# Mutations in a minibinder against a P27 family phage terminase small subunit

The target is a P27 family phage terminase small subunit from Hyphomicrobiales. Its binding site combines an N-terminal strand, an acidic stretch of helix and loop, and a neighboring hydrophobic patch.

Target sequence: MKTKASQLSDHKIPRHLTAKTRKFCARILEDFDLERHHFEILCRTAEAMDRADAARDLVSKDGLTVVDRYGTPKAHPAVAIERDARTAVLRGLRELGLDVDTSETPRAPRTRDYGRRAA

Starting minibinder, 94 residues: HPAPRARFVVVAERREDGGPPTLTVRREPLDRPHPRPAPRLDFEVEPTPDGLTFTVEDRRGNRAVRTVTAARVRVRVNVYDDGSIRLEPEVLPQ

Predicted complex (target, then binder):
Amino acid sequence: MKTKASQLSDHKIPRHLTAKTRKFCARILEDFDLERHHFEILCRTAEAMDRADAARDLVSKDGLTVVDRYGTPKAHPAVAIERDARTAVLRGLRELGLDVDTSETPRAPRTRDYGRRAA
Amino acid sequence: HPAPRARFVVVAERREDGGPPTLTVRREPLDRPHPRPAPRLDFEVEPTPDGLTFTVEDRRGNRAVRTVTAARVRVRVNVYDDGSIRLEPEVLPQ
């Protein structure tokens, strides 16, 4: 006698992402009904996750410093890349509301201040 | 009330043959995009002797139930930042 419906996502997870990061995106799409602008944020966040990992791998392989042609130690270029990518990940998660407890009372931006008090 | 995080429109109608009610669901755009994504919802409608009972539930156990004494009903479903779900029914002409 009952009729049921669930909405399914038709967003396509980009193929250029790593398997780990595509799995992360899939879990988000499973739990949330993303509008286009949220999906774009998810994709850019996922790209930053992969970039941070790739940069970290380069630093782990080569060390925190490299030596230029004059023998002078310099920071590995991927150190700054990793830092910037990690910052982008945190910003993206915050914009999606994923950087906080998933309870009904998140500590995210002020939209929750529309006259309600969280329990 | 605060602005909703997401809004859906659900339309259901009792069938003359006594079979499962019809059910359509669509997401309704907000006037201003909400900064946070909406949770996925499960929608359910059940016939009663003189109407329809709607149940809407998210994956975190937030749930709303509303019974409407009518054969054809449109329900606006509002989801809020605190997880609460509000059902606003409107009876449709047959």
């Amino acid at each position: 006698m009952k009729t049921k419906a669930s909405q399914l996502s038709d967003h396509k997870i980009p193929r250029h992402l790593t398997a780990k990061t595509r799995k992360f995106c899939a879990r988000i799409l499973e739990d949330f009904d993303l509008e286009r602008h949220h999906f774009e944020i998810l994709c850019r966040t996922a790209e930053a996750m992969d970039r941070a990992d790739a940069a970290r791998d380069l630093v782990s392989k080569d060390g925190l410093t490299v030596v230029d042609r004059y023998g002078t130690p310099k920071a590995h270029p991927a150190v700054a890349i990793e830092r910037d990518a990690r910052t982008a990940v945190l910003r993206g998660l915050r914009e999606l509301g994923l950087d906080v407890d998933t309870s009904e009372t998140p500590r995210a931006p002020r939209t929750r201040d529309y006259g309600r008090r969280a329990a | 009330h605060p602005a909703p995080r997401a809004r859906f429109v659900v339309v259901a109608e009792r069938r003359e043959d006594g079979g499962p009610p019809t059910l359509t669901v669509r997401r309704e755009p907000l006037d201003r995009p909400h900064p946070r994504p909406a949770p996925r919802l499960d929608f359910e409608v059940e016939p009663t002797p003189d109407g329809l009972t709607f149940t809407v539930e998210d994956r975190r156990g937030n749930r709303a139930v509303r019974t409407v004494t009518a054969a054809r009903v449109r329900v606006r479903v509002n989801v809020y930042d605190d997880g609460s779900i509000r059902l606003e029914p409107e009876v449709l002409p047959q």

The binder's third strand pairs with the target's N-terminal strand at Thr3 and Ala5, while the preceding binder loop runs across target Asp31, Phe32, Asp33 and His38. Each variant is compared with the parent, the best design up to that point. All structures and changes in binding are computational predictions, and none has been checked by experiment.

## Pro2→Ile and Asp81→Pro

Together, Pro2→Ile and Asp81→Pro are predicted to leave binding about the same. Neither loop position has a steady target contact in the parent. Ile2 only grazes target Thr105 and Pro106, and Pro81 grazes Val100. The binder shifts, gaining a hydrogen bond to target Gly97 but losing a salt bridge to Asp33. The parent is kept.

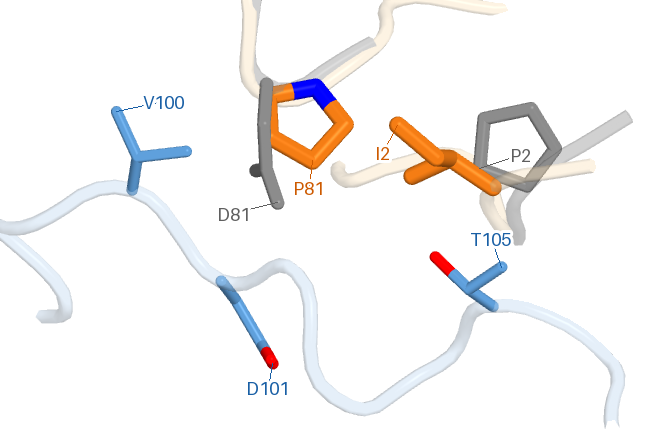
Pro2→Ile and Asp81→Pro near target Val100, Asp101 and Thr105, with the parent overlaid on the new pose, old side chains gray, new ones orange and target residues blue. In every panel, a dashed line is a polar contact in that particular model; some don't hold up in repeat predictions, and the text doesn't count them.

## Glu46→Asp

Glu46→Asp, in the third strand, has little effect on predicted binding and is not adopted. The shorter side chain still rests against target Lys2 but no longer forms a salt bridge with it. That bridge appears dispensable, at least while the negative charge remains.

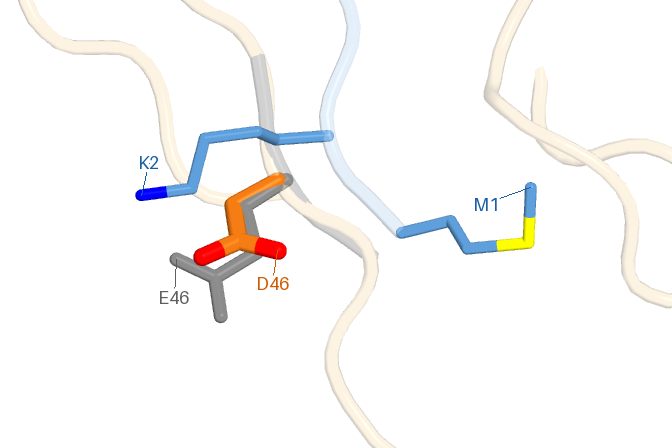
Glu46→Asp beside target Met1 and Lys2, with the parent overlaid on the new pose.

## Pro35→Tyr and Arg36→Asp

The loop mutations Pro35→Tyr and Arg36→Asp are predicted to be neutral as a pair. In a shifted pose, Tyr35 keeps the backbone hydrogen bond to target His38, adds one to Glu35, and lies against Glu35, His37 and His38. Binder position 36 makes only glancing contact either way. The added contacts bring no net benefit, and neither mutation is kept.

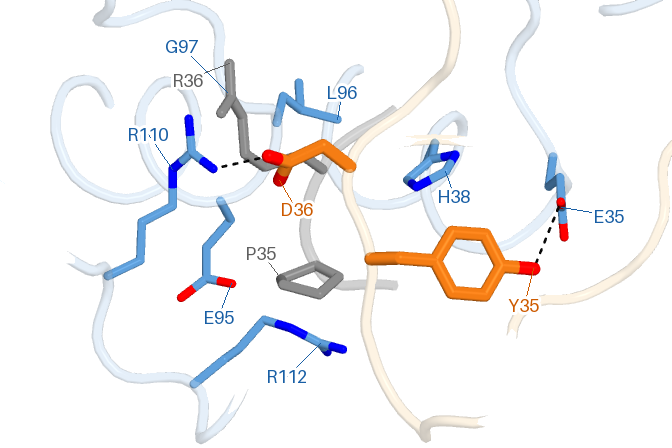
Pro35→Tyr and Arg36→Asp near target Glu35, His38, Leu96 and Gly97.

## Pro21→Met

Predicted binding is essentially unchanged by Pro21→Met. This loop position loses its backbone hydrogen bond to target Thr3, and methionine only brushes Met1 and Thr3. As the pose moves, new contacts with target Gly97 and Leu98 may offset losses at Asp33 and Glu35. The parent stands.

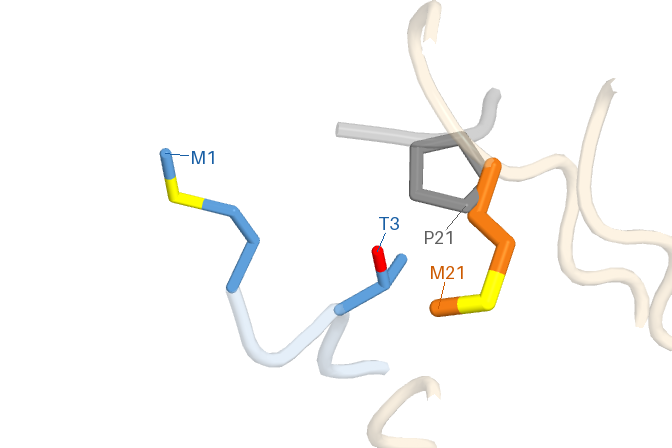
Pro21→Met beside target Met1 and Thr3.

## Arg40→Phe

Arg40→Phe is predicted to weaken binding and is discarded. In the parent, this loop arginine lies between target residues 7–9 and 30–32, hydrogen bonds to the backbone of Gln7 and Leu29, and pairs its own backbone with Asp31. The variant cannot be placed reliably, so its contacts are unknown. A rigid ring with no hydrogen bond donor plausibly suits this polar site poorly.

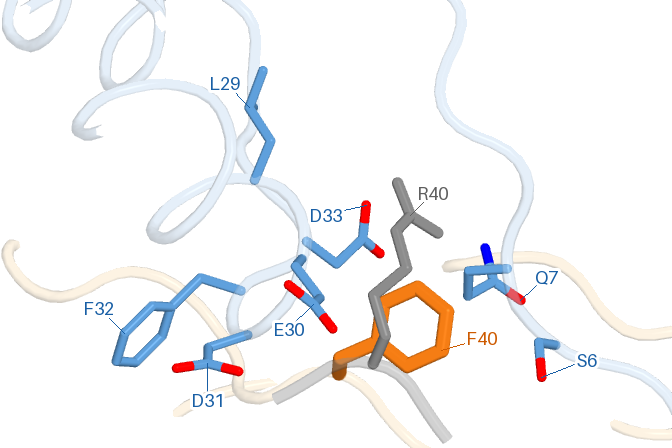
Arg40→Phe among target Gln7, Leu29, Glu30, Asp31 and Phe32.

## Arg27→Asn and Arg60→Gly

Combining Arg27→Asn with Arg60→Gly makes no appreciable difference to predicted binding. Second-strand position 27 gives up its salt bridges to target Asp33 and Glu35, while loop position 60 remains peripheral. The binder resettles, with Phe43 now against target Ala5, which suggests that those salt bridges are replaceable. The pair is not carried forward.

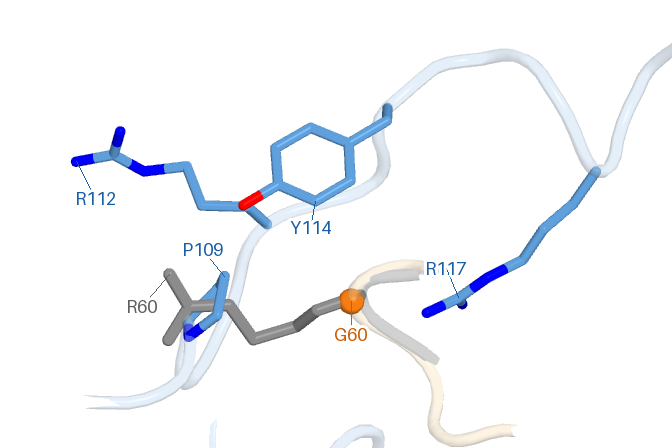
Arg60→Gly near target Pro109, Arg112, Tyr114 and Arg117, with the parent overlaid on the new pose.

## Arg40→Glu and Glu46→Arg

The charge reversals Arg40→Glu and Glu46→Arg are predicted to weaken binding greatly and are rejected. No dependable pose emerges. In the parent's geometry, Glu40 would face target Glu30 and Asp31, and Arg46 would face target Lys2. Repulsion is plausible at both sites, but their contributions cannot be separated.

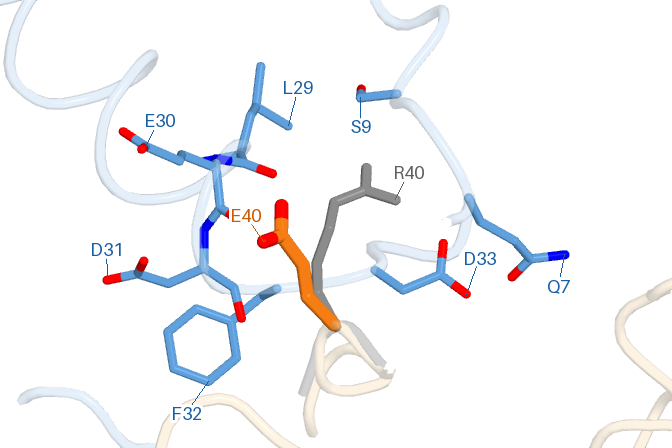
Arg40→Glu near target Gln7, Glu30 and Asp31, with the variant overlaid on the parent's pose.

## Ala38→Leu and Arg40→His

Weaker binding is predicted for Ala38→Leu with Arg40→His, so the parent stays. The original loop residues bond backbone to backbone with target Asp33 and Asp31, respectively, whereas the variant's placement is uncertain. Histidine may fail to reproduce arginine's side-chain hydrogen bonds, though the added bulk of leucine could also be responsible.

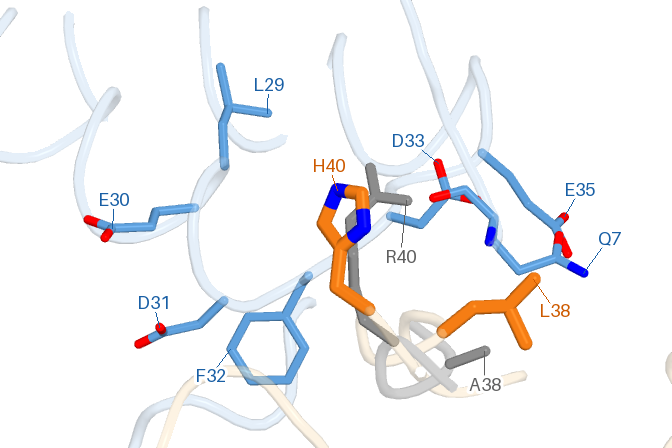
Ala38→Leu and Arg40→His near target Asp31, Phe32, Asp33 and Glu35.

## Phe8→Val

Phe8→Val, in the first strand, is predicted to bind much like the parent and is not retained. The smaller side chain scarcely reaches target Gln7, against which the ring rests in the parent. A new backbone hydrogen bond between binder Leu41 and target Gln7 may compensate.

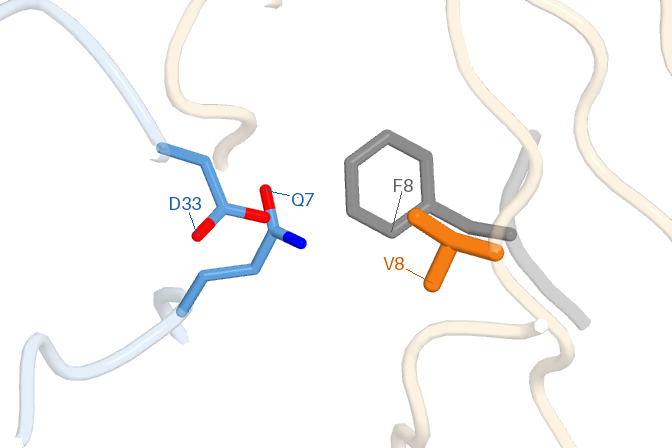
Phe8→Val beside target Gln7 and Asp33.

## Val45→Ser

Val45→Ser is predicted to strengthen binding greatly, and this variant becomes the parent. Both residues make the same strand-pairing hydrogen bond with target Thr3, so local contacts do not explain the gain. The pose shifts: binder Arg36 settles against target Leu96 and binder Phe43 against target Ala5, while binder Pro35 loses its bond to target His38. The benefit may come from this wider repositioning.

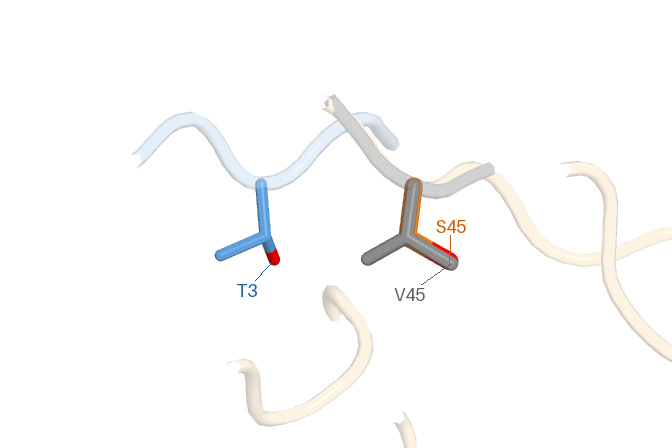
Val45→Ser opposite target Thr3, with the previous parent overlaid on the new pose.

## Glu46→Met

On the Ser45 parent, Glu46→Met is predicted to weaken binding sharply and is dropped. Methionine lies against target Lys2 as glutamate does, but offers no complementary charge. The binder moves, and its Arg27 loses the salt bridge to target Asp33. Given the earlier tolerance of aspartate, charge seems to matter more here than packing.

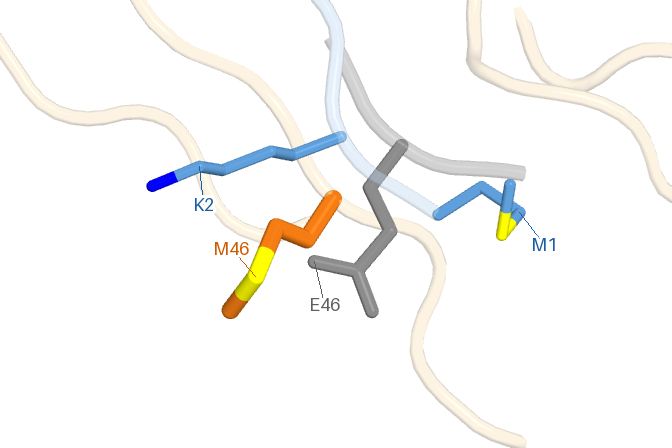
Glu46→Met beside target Met1 and Lys2.

## Pro20→Leu and Pro37→Trp

A large loss of binding is predicted for Pro20→Leu with Pro37→Trp, and neither is kept. In the parent's loops, Pro20 touches target Met1, and Pro37 nestles among target Phe32, Leu34, His38 and Leu96. The variant has no trustworthy pose. Tryptophan is probably too large for that pocket, although Leu20 may contribute.

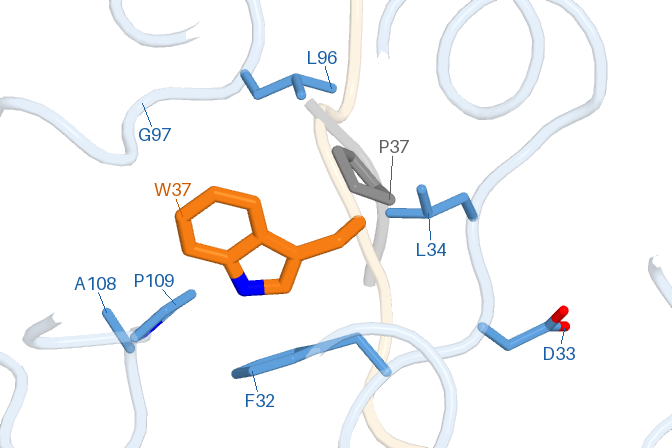
Pro37→Trp near target Phe32, Leu34 and Leu96.

## Pro37→Tyr and Ala64→Gln

Pro37→Tyr with Ala64→Gln is predicted to weaken binding severely, leaving the parent in place. The bound arrangement is again unresolved. Because Ala64, in the fifth strand, only skims target Gly115, the likelier cause is replacing the compact, conformationally restricted Pro37 with an aromatic residue. That mutation is not tested alone.

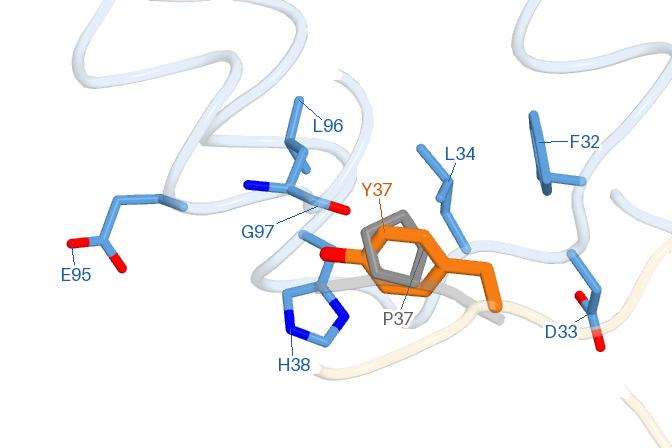
Pro37→Tyr near target Phe32, Leu34, His38 and Leu96.

## Glu46→Asn

Glu46→Asn is predicted to weaken binding greatly and is rejected. Asparagine leaves target Lys2 and only brushes Met1, and the displaced binder loses bonds to target Asp33 and His37. Asparagine resembles the tolerated aspartate in size but is neutral, which again points to charge, although the two are tested on different parents.

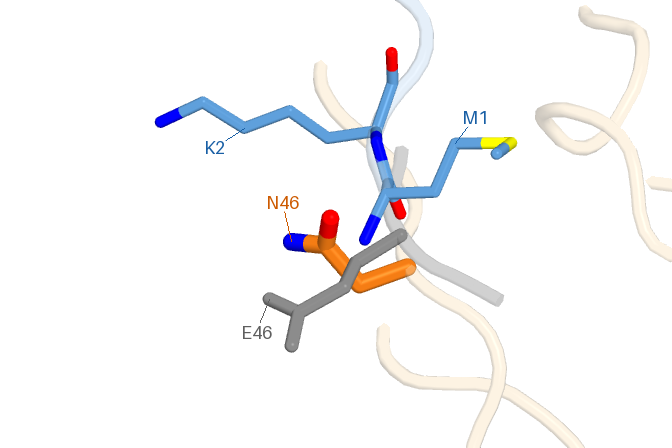
Glu46→Asn beside target Met1 and Lys2.

## Ala64→Met

Ala64→Met leaves predicted binding about where it is and is not adopted. Methionine trades a faint contact with target Gly115 for packing against Thr111. Meanwhile, target Lys2 loses its packing with binder Glu44 and lies near the like-charged binder Arg63, possibly cancelling any benefit.

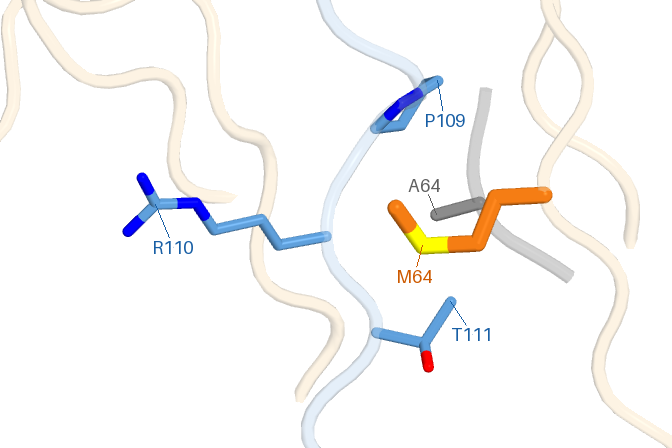
Ala64→Met near target Pro109, Arg110 and Thr111, with the parent overlaid on the new pose.

## Pro21→Val and His34→Pro

The loop pair Pro21→Val and His34→Pro is predicted to weaken binding by a wide margin and is discarded. Val21 preserves the backbone hydrogen bond to target Thr3. Position 34, however, loses its backbone bonds to target His37 and His38, and the pose shifts. Proline lacks an amide hydrogen and constrains the loop, making it the more likely cause, though its effect is not isolated.

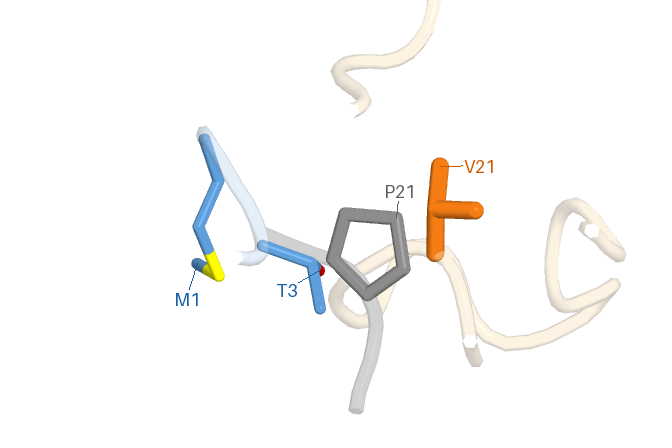
Pro21→Val beside target Met1 and Thr3.

## Arg40→Thr and Ser45→Val

Arg40→Thr together with the reversion Ser45→Val is predicted to strengthen binding, and both are carried forward. In the Ser45 parent, Arg40 rests against target Glu30, Asp31 and Phe32 without steady side-chain hydrogen bonds. Thr40 hydrogen bonds to the backbone of these residues and keeps the main-chain pairing with Asp31. Its short reach and hydroxyl group appear well matched to this exposed backbone. Binder position 45 stays paired with target Thr3, while binder Arg59 loses its salt bridge to target Asp31.

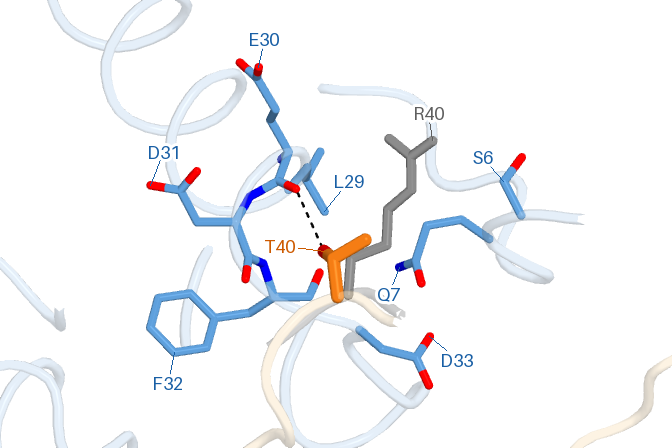
Arg40→Thr among target Gln7, Glu30, Asp31 and Phe32.

## Phe8→Asp and Arg60→Ser

Relative to the Thr40 parent, Phe8→Asp with Arg60→Ser is predicted to weaken binding and is not kept. In this parent, Phe8 lies against target Leu8 and Asp33. Asp8 gains a hydrogen bond to target Gln7 but gives up that packing and brings a negative charge near Asp33. Ser60 loses only light contacts with target Phe32 and Arg110, so Asp8 is the more plausible, though unproven, cause.

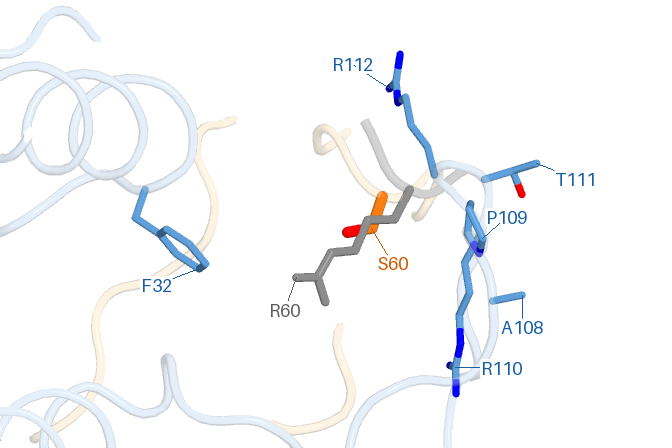
Arg60→Ser near target Phe32, Pro109 and Arg110.

## The resulting design

The best design overall is the variant made by Arg40→Thr and Ser45→Val: HPAPRARFVVVAERREDGGPPTLTVRREPLDRPHPRPAPTLDFEVEPTPDGLTFTVEDRRGNRAVRTVTAARVRVRVNVYDDGSIRLEPEVLPQ

Its modelled interface is confident, and it is predicted to bind far more strongly than the starting design. Because position 45 has returned to valine, Arg40→Thr is the only difference between them and accounts for that overall gain.

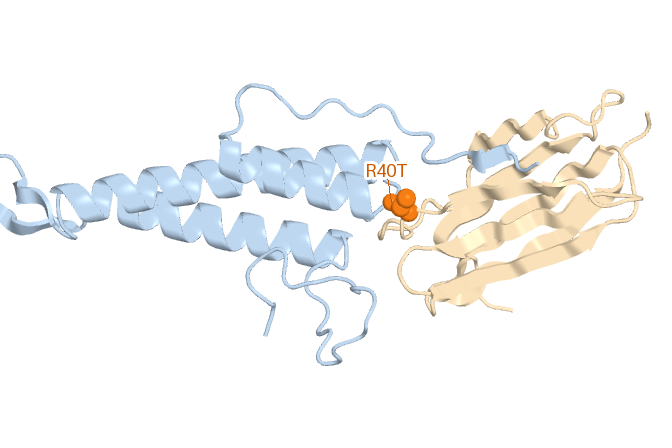
The whole final complex, with the target pale blue, the binder pale orange and Thr40, the side chain that differs from the start, as orange spheres.

## What this target wants from a binder

The predictions favor a binder that recognizes the target's backbone. Binder Phe43 and Val45 pair with target Ala5 and Thr3, and binder Ala38 and Thr40 pair with target Asp33 and Asp31. At position 40, small, hydroxyl-bearing threonine does best, while variants carrying phenylalanine, histidine or glutamate fare worse than those with arginine. Position 45 accepts valine or serine. Serine is favored alongside Arg40 but is untested with Thr40.

The models also favor a compact proline at binder position 37, in the pocket formed by target Phe32, Leu34, His38 and Leu96, and an acidic residue at position 46, near target Lys2. Neutral replacements at 46 are best avoided. So too, on the less direct evidence of paired mutations, are arginine at 46, large aromatics at 37, proline at 34 and a negative charge at 8, where a hydrophobic side chain is preferred. Extra peripheral contacts with the target's C-terminal tail bring no predicted advantage.